A Minibinder Against an Integron Gene Cassette Protein

A valine flanked in sequence by two glutamates sat on a helix of the target, an integron gene cassette protein, placing a nonpolar side chain between charged neighbors. All structures and binding effects described here were computational estimates, and none was tested by experiment.

Target sequence: MPTIRIRMTGSREDADTLLTILHGIDGIEHVEEIDDETAYARDDSSSNELTDDNGSELFMIEVLAADRLHGDAVRAVTEVEASLLGAVVEFVDEF

Starting minibinder, 63 residues: SSSERIVRFFLRAIRRLIEAAKRRGDRREFERVLRSLKAFVSEVGNEEVEEAFEELEEVVESL

The predicted pose of the binder on its target:
Amino acid sequence: MPTIRIRMTGSREDADTLLTILHGIDGIEHVEEIDDETAYARDDSSSNELTDDNGSELFMIEVLAADRLHGDAVRAVTEVEASLLGAVVEFVDEF
Amino acid sequence: SSSERIVRFFLRAIRRLIEAAKRRGDRREFERVLRSLKAFVSEVGNEEVEEAFEELEEVVESL
Repeated sequence: MPTIRIRMTGSREDADTLLTILHGIDGIEHVEEIDDETAYARDDSSSNELTDDNGSELFMIEVLAADRLHGDAVRAVTEVEASLLGAVVEFVDEF
Repeated sequence: SSSERIVRFFLRAIRRLIEAAKRRGDRREFERVLRSLKAFVSEVGNEEVEEAFEELEEVVESL
């Protein structure tokens, strides 16, 4: 069951829009937003990590697809929606 | 069916991308999404999606 990990730079509204679209796709087993604070807490980060880049925020979304075709669809939909929203997305192996 | 819902999402998304491409006018913003879509459109094999994607390609190439 393929796992797609998405890092998105954009607004809260952009991330919510993408999450809503992903939840609407049949064949997606799970969609979850991963908490940034967990990543920061591991890295002695509360004192020196600034991620505010011109008003943009970093969002991390994990998607579990039913099979390879649905995983490919998730990647394509994510790229499409990022382009429409003006957000930047990356597909990563881990957060 | 999930295949029909995926096709419907992509048809809507491609039409929205055509409008965004015309509005923004920056070819480079769409190169990555075109590569991703081309692979998927070929795999799905849906005639309506293929036609919509070809229109998007023509618009982006004209930028």

Each variant was made from the best design so far, called the reference, and compared with it. Mutations were carried forward only when a variant became the reference. The starting design had no reliably modeled position on the target.

The first variant changed Glu29 to Met in the binder's second helix, where the glutamate had no assignable partner. Predicted binding stayed about the same. The binder's placement remained uncertain, so exchanging this charge for a flexible nonpolar chain was apparently not enough to settle it.

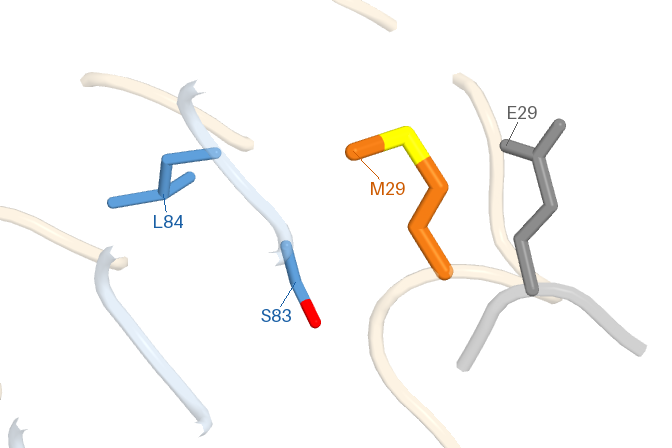
Binder Glu29 to Met, with the old side chain in gray, the new one in orange, and target Ser83 and Leu84 in blue. Throughout, dashed lines are the polar contacts of just the one model drawn; a bond that most other predictions lack is treated as absent in the text.

In the binder's first helix, Leu17 to Asn replaced another residue whose contacts were undefined. The mutation was predicted to diminish binding. No dependable complex emerged to explain this, although asparagine generally supports helices and hydrophobic packing less well than leucine.

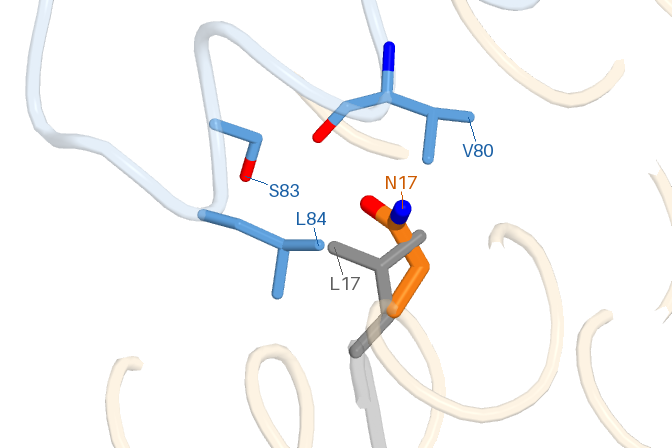
Binder Leu17 to Asn, with target Val80, Ser83 and Leu84.

Ile6 to Leu, in the first helix, was paired with Asp26 to Lys, in the binder's loop. Neither original residue had known contacts. Together they were predicted to boost binding, and the variant became the reference. The binder now took a defined position, with Leu6 against target His70 and Ala73, while Lys26 made no lasting contact. Leucine's shape may have suited that patch, but the charge reversal could also have contributed.

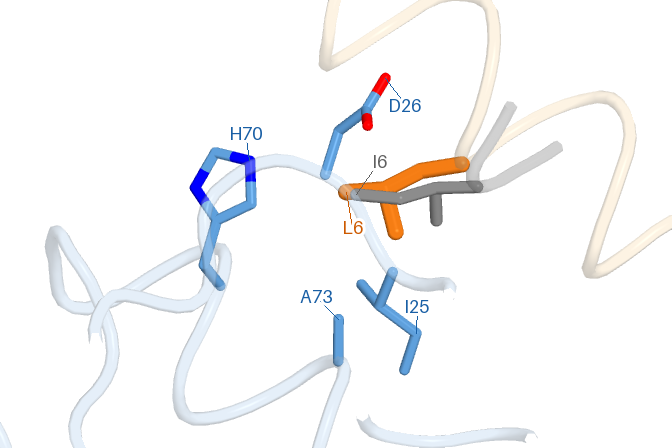
Binder Ile6 to Leu, with target Ile25, Asp26, His70 and Ala73.

The next variant combined Arg24 to Tyr with Glu29 to Arg. Binder Arg24, in the loop, had hydrogen-bonded to the backbone of target Ser83, a residue that Glu29 only grazed. The pair was predicted to diminish binding greatly. The binder could no longer be placed reliably, perhaps through loss of that hydrogen bond, though neither mutation was isolated.

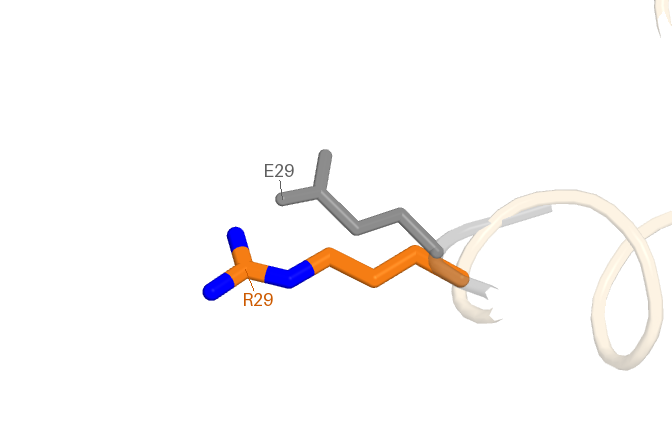
Binder Glu29 to Arg, overlaid on the reference pose, with no target residue near enough to draw.

Ala20 to Met and Arg32 to Ile altered both binder helices. The alanine had brushed target Leu84, and the arginine had lain against target Glu79 in a salt bridge. Modeled binding was sharply diminished. The complex became uncertain; isoleucine could not keep the ion pair, and methionine may have been too large for its position.

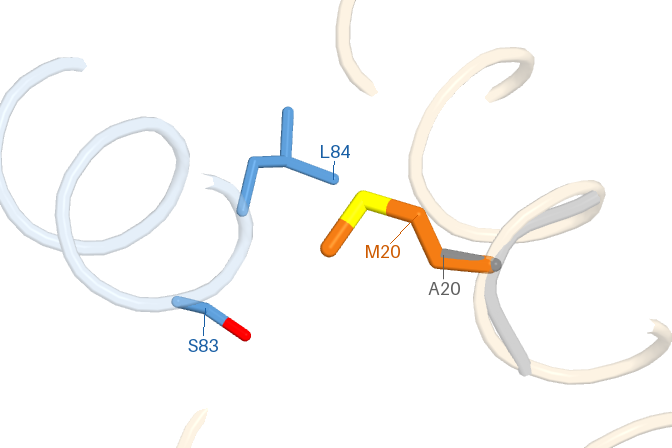
Binder Ala20 to Met, overlaid on the reference pose, with target Ser83 and Leu84.

Phe10 to Trp came with Glu43 to Phe. On the binder's first helix, Phe10 had covered target Ala73, Ala76 and Val77, while on the second, Glu43 had rested against the like-charged target Asp72. This combination was predicted to diminish binding. It left no clear docking geometry. Any relief of charge repulsion may have been outweighed by the difficulty of fitting larger side chains.

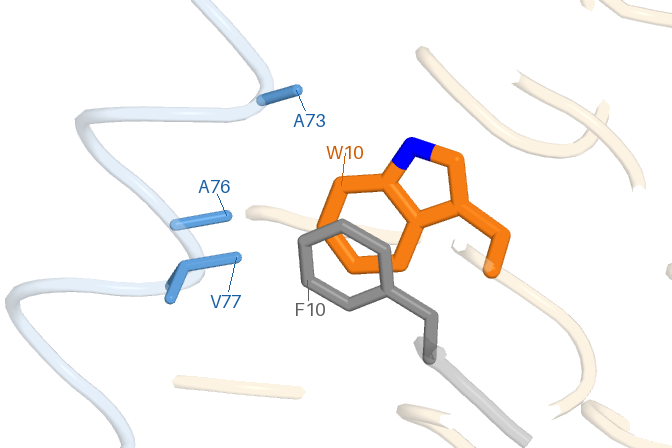
Binder Phe10 to Trp, with target Ala73, Ala76 and Val77.

Phe30 to His changed a second-helix residue that had only skimmed target Ser83. Computed binding was diminished. The binder lost its defined placement, an effect that so marginal a contact did not explain.

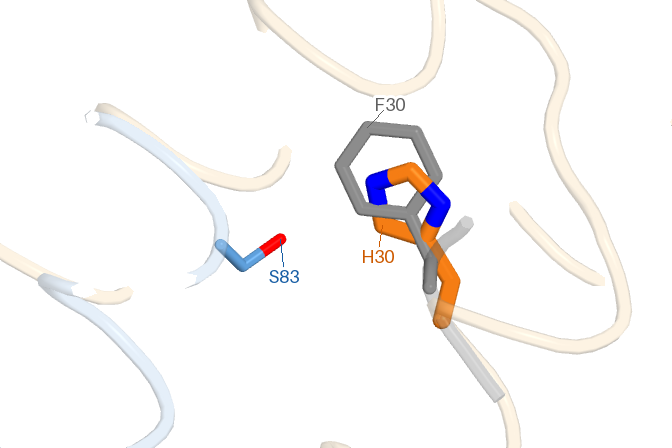
Binder Phe30 to His, with target Ser83.

Leu6 to Tyr and Arg16 to Leu both fell in the binder's first helix. Leu6 had contacted target His70 and Ala73, and Arg16 had formed a salt bridge with target Glu81 while leaning on Leu84. The mutations were predicted to diminish binding. No trustworthy pose remained, and either crowding by the ring or removal of the salt bridge could have been responsible.

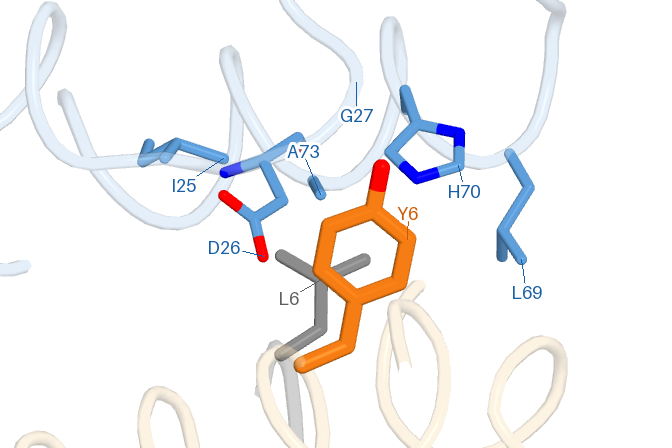
Binder Leu6 to Tyr, overlaid on the reference pose, with target residues including Leu69, His70 and Ala73.

Leu6 to Gln and Arg16 to Ile replaced the same binder residues, the partners of target His70 and Ala73 and of Glu81 and Leu84, respectively. Here predicted binding was greatly diminished. The pose was again unresolved. Glutamine brought a polar amide to a packing position, and isoleucine removed a charge while adding a branch near the helix backbone, all plausible costs.

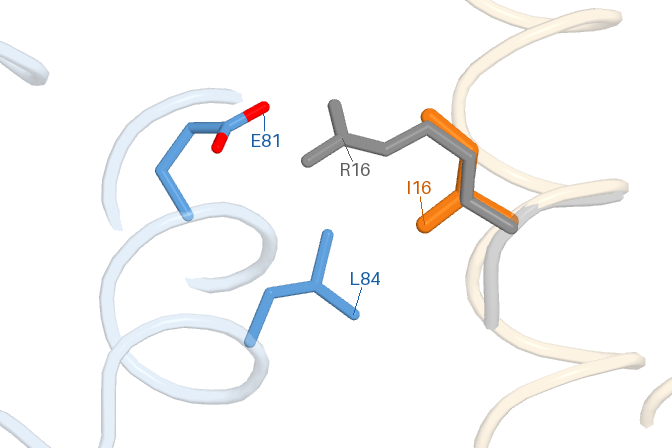
Binder Arg16 to Ile, overlaid on the reference pose, with target Glu81 and Leu84.

Phe30 to Glu returned to the binder residue at the fringe of target Ser83. Predicted binding was essentially unchanged, and the reference stood. The glutamate touched Ser83 just as lightly. Elsewhere, binder Ser2 met target Asp26 and binder Arg24 gained a hydrogen bond to Ser83, while binder Arg32 and Val33 parted from target Glu79 and Val80, respectively. These shifts may have offset one another, but they did not reveal why glutamate was tolerated where histidine was not.

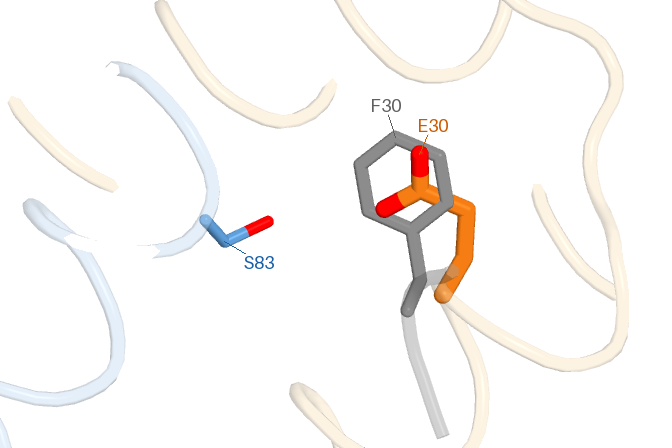
Binder Phe30 to Glu, with target Ser83.

Leu6 to His was combined with Leu17 to Ile. The first of these binder leucines had lain on target His70 and Ala73, the second on Val80 and Leu84. The variant was predicted to diminish binding severely. Its contacts could not be assigned. Histidine's polarity or isoleucine's different branching may have disturbed the packing; as before, Leu6 had not been replaced alone.

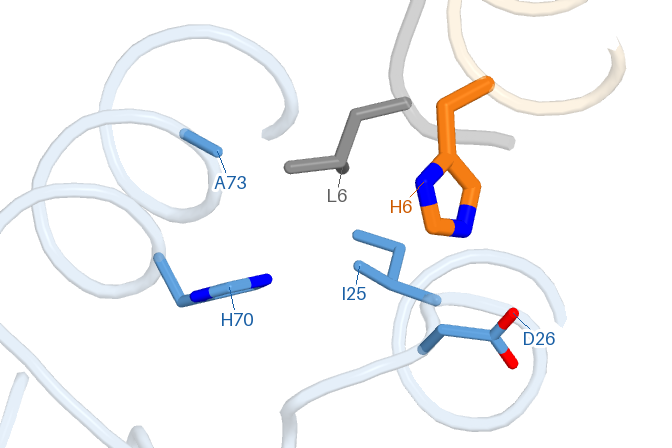
Binder Leu6 to His, overlaid on the reference pose, with target Ile25, Asp26, His70 and Ala73.

Near the beginning of the binder's first helix, Ser3 to Met replaced a residue with no consistent target partner. It was predicted to boost binding and was carried forward. Met3 reached target Leu69, and binder Ser2 came against target Asp26. The longer, nonpolar chain probably extended the interface onto hydrophobic surface that serine could not cover.

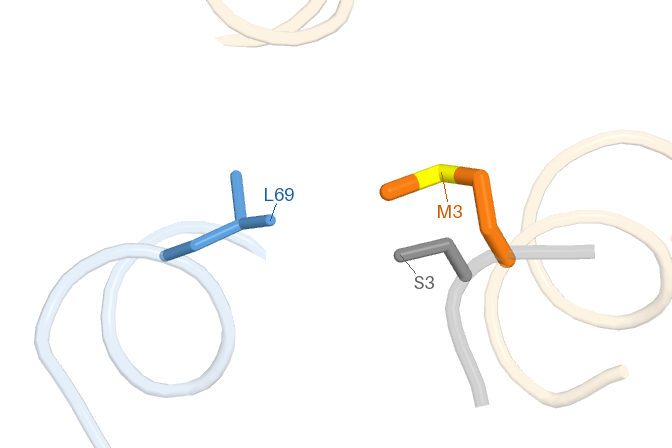
Binder Ser3 to Met, with target Leu69.

Arg28 to Ala and Ser36 to Thr were made in the binder's second helix. Arg28 had not steadily engaged the target, whereas Ser36 had touched target Glu79. The pair was predicted to boost binding greatly, and both entered the reference. Ala28 remained unengaged, but Thr36 met target Ala76 as well as Glu79. Threonine's extra methyl group may have filled a gap, and alanine may have helped indirectly through the helix; their shares could not be separated.

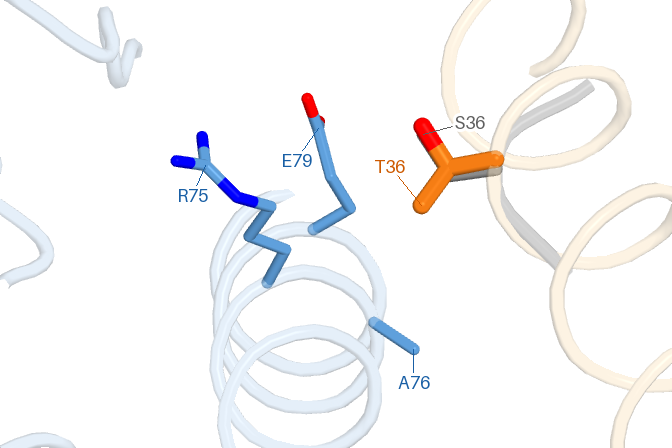
Binder Ser36 to Thr, with target Arg75, Ala76 and Glu79.

Phe9 to His and Phe10 to Tyr changed adjacent rings on the binder's first helix. Phe9 had rested on target Ile21 and Val77, and Phe10 on Ala76 and Val77. In the prediction, binding was strongly diminished. The binder had no settled orientation, possibly because both replacements brought polar groups to side chains that offered no hydrogen-bonding partner.

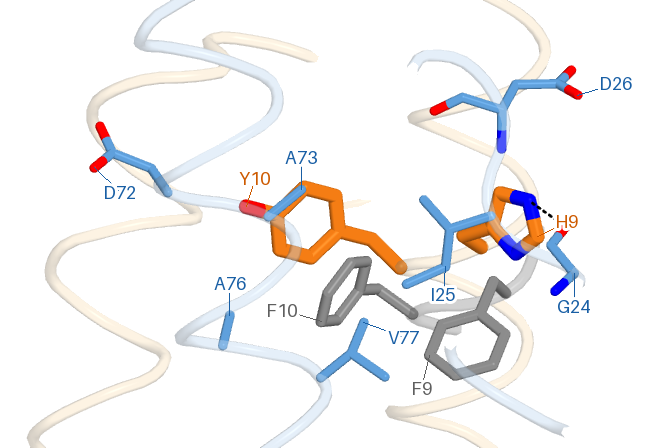
Binder Phe9 to His and Phe10 to Tyr, with target residues including Ile25, Ala73, Ala76 and Val77.

Arg24 to Glu reversed the charge of the binder loop residue that hydrogen-bonded to the backbone of target Ser83. This single mutation was predicted to diminish binding by a wide margin. Glu24 found no stable partner, and binder Arg32 lost a hydrogen bond to the backbone of target Val89. Arginine's long reach and hydrogen-bond donors probably mattered here, a reading consistent with the earlier variant containing Tyr24.

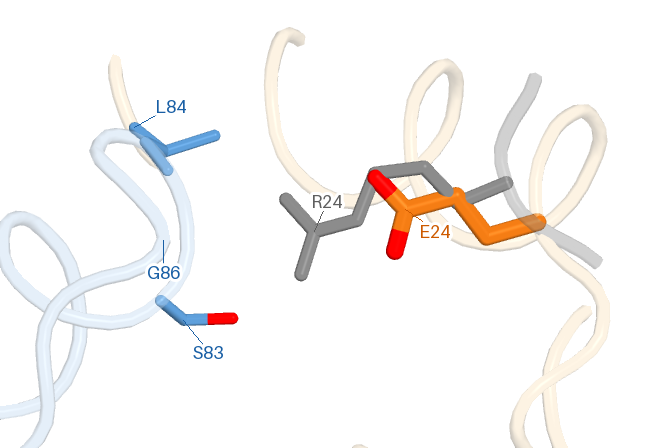
Binder Arg24 to Glu, with target Ser83, Leu84 and Gly86.

Leu11 to Ile accompanied Ala13 to Tyr in the binder's first helix. Leu11 had lacked a persistent contact, and Ala13 had scarcely reached target Val80. Predicted binding received a boost, and both mutations were kept. Ile11 stayed out of steady contact, while Tyr13 spread over target Ile21, Val77, Val80 and Glu81 and hydrogen-bonded to Glu81. Binder Leu6 gained contact with target Leu69 and His70, and binder Phe9 shifted from target Ile21 to Gly24. Binder Phe10 and Arg16 drew away from target Ala76 and Leu84, respectively. Tyrosine seemed the likelier contributor, with nonpolar surface for its ring and an acceptor for its hydroxyl, although it was not tried alone.

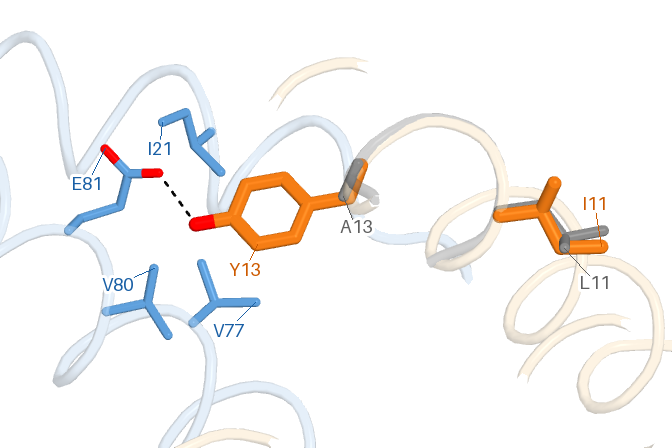
Binder Ala13 to Tyr and Leu11 to Ile, with the old binder overlaid on the new pose beside target Ile21, Val77, Val80 and Glu81.

Glu29 to Val altered a binder residue that by now lay against target Leu84. The mutation was predicted to boost binding, making this variant the reference. Valine kept the same partner and presumably suited a leucine better than a carboxylate did. Methionine had made little difference here, perhaps because the starting binder had no settled interface for it to join.

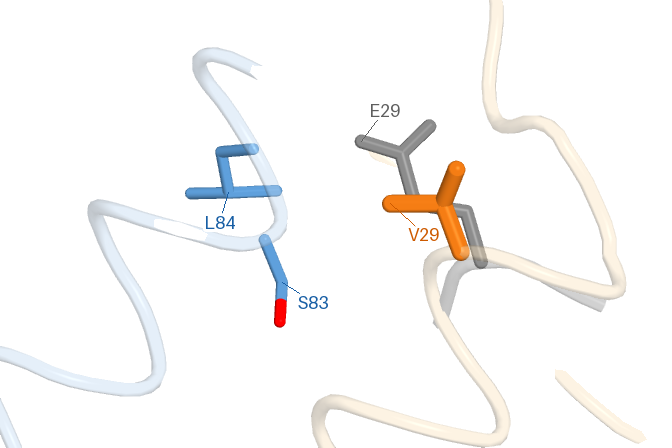
Binder Glu29 to Val, with target Ser83 and Leu84.

Ile18 to Leu, in the binder's first helix, was joined by Val33 to Ala, in the second. Ile18 had no regular target contact, while Val33 had spanned target Val80 and Leu84. The two were predicted to diminish binding. Leu18 gained no partner, and Ala33 retained Val80 but no longer reached Leu84. Thinner packing was a likely cause, though an indirect effect of Leu18 remained possible.

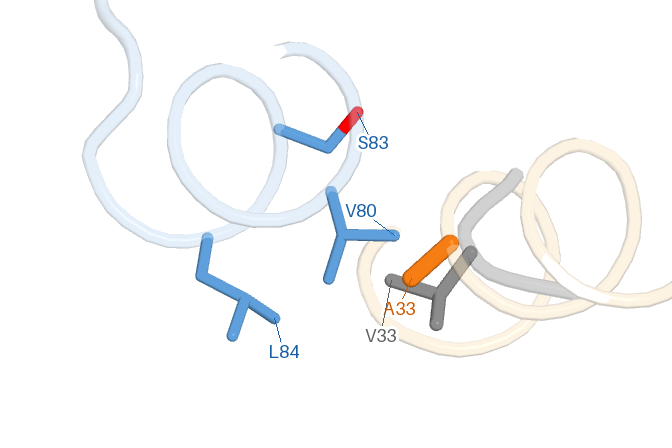
Binder Val33 to Ala, with target Val80, Ser83 and Leu84.

The best design overall was the reference produced by Glu29 to Val. It also carried Ser3 to Met, Ile6 to Leu, Leu11 to Ile, Ala13 to Tyr, Asp26 to Lys, Arg28 to Ala and Ser36 to Thr. Together these were predicted to boost binding greatly over the start, and the interface was modeled with confidence.

Final sequence: SSMERLVRFFIRYIRRLIEAAKRRGKRAVFERVLRTLKAFVSEVGNEEVEEAFEELEEVVESL

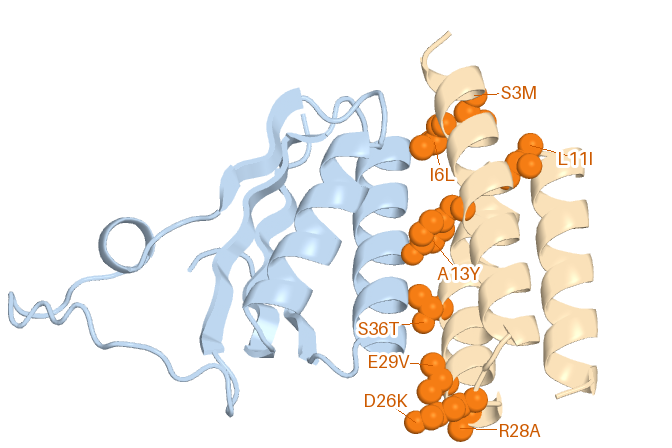
The final complex, with the target in pale blue, the binder in pale orange, and side chains that differ from the start as orange spheres.

The predictions favored a largely nonpolar binder face laid along the target helix from Leu69 to Leu84. At one end, binder Met3, Leu6 and Phe40 gathered around target Leu69. Binder Phe9 covered target Gly24 and Ile25, and binder Phe10 covered target Ala73 and Val77. Target Val80, the valine between the glutamates, was surrounded by binder Tyr13, Leu17, Val33, Thr36 and Leu37, while binder Val29, Phe30 and Val33 met target Leu84. Polar groups appeared to fit where they had partners, as with binder Ser2, Arg5 and Tyr13 opposite target His70, Asp26 and Glu81, respectively.

The predictions also favored arginine over glutamate at binder position 24, although Arg24 was not among the final contacts, and disfavored asparagine at 17 and histidine at 30. With less certainty, because the mutations came in pairs, they argued against polar or bulkier replacements at binder positions 6, 9 and 10, removing the arginines at 16 and 32, and shrinking Val33.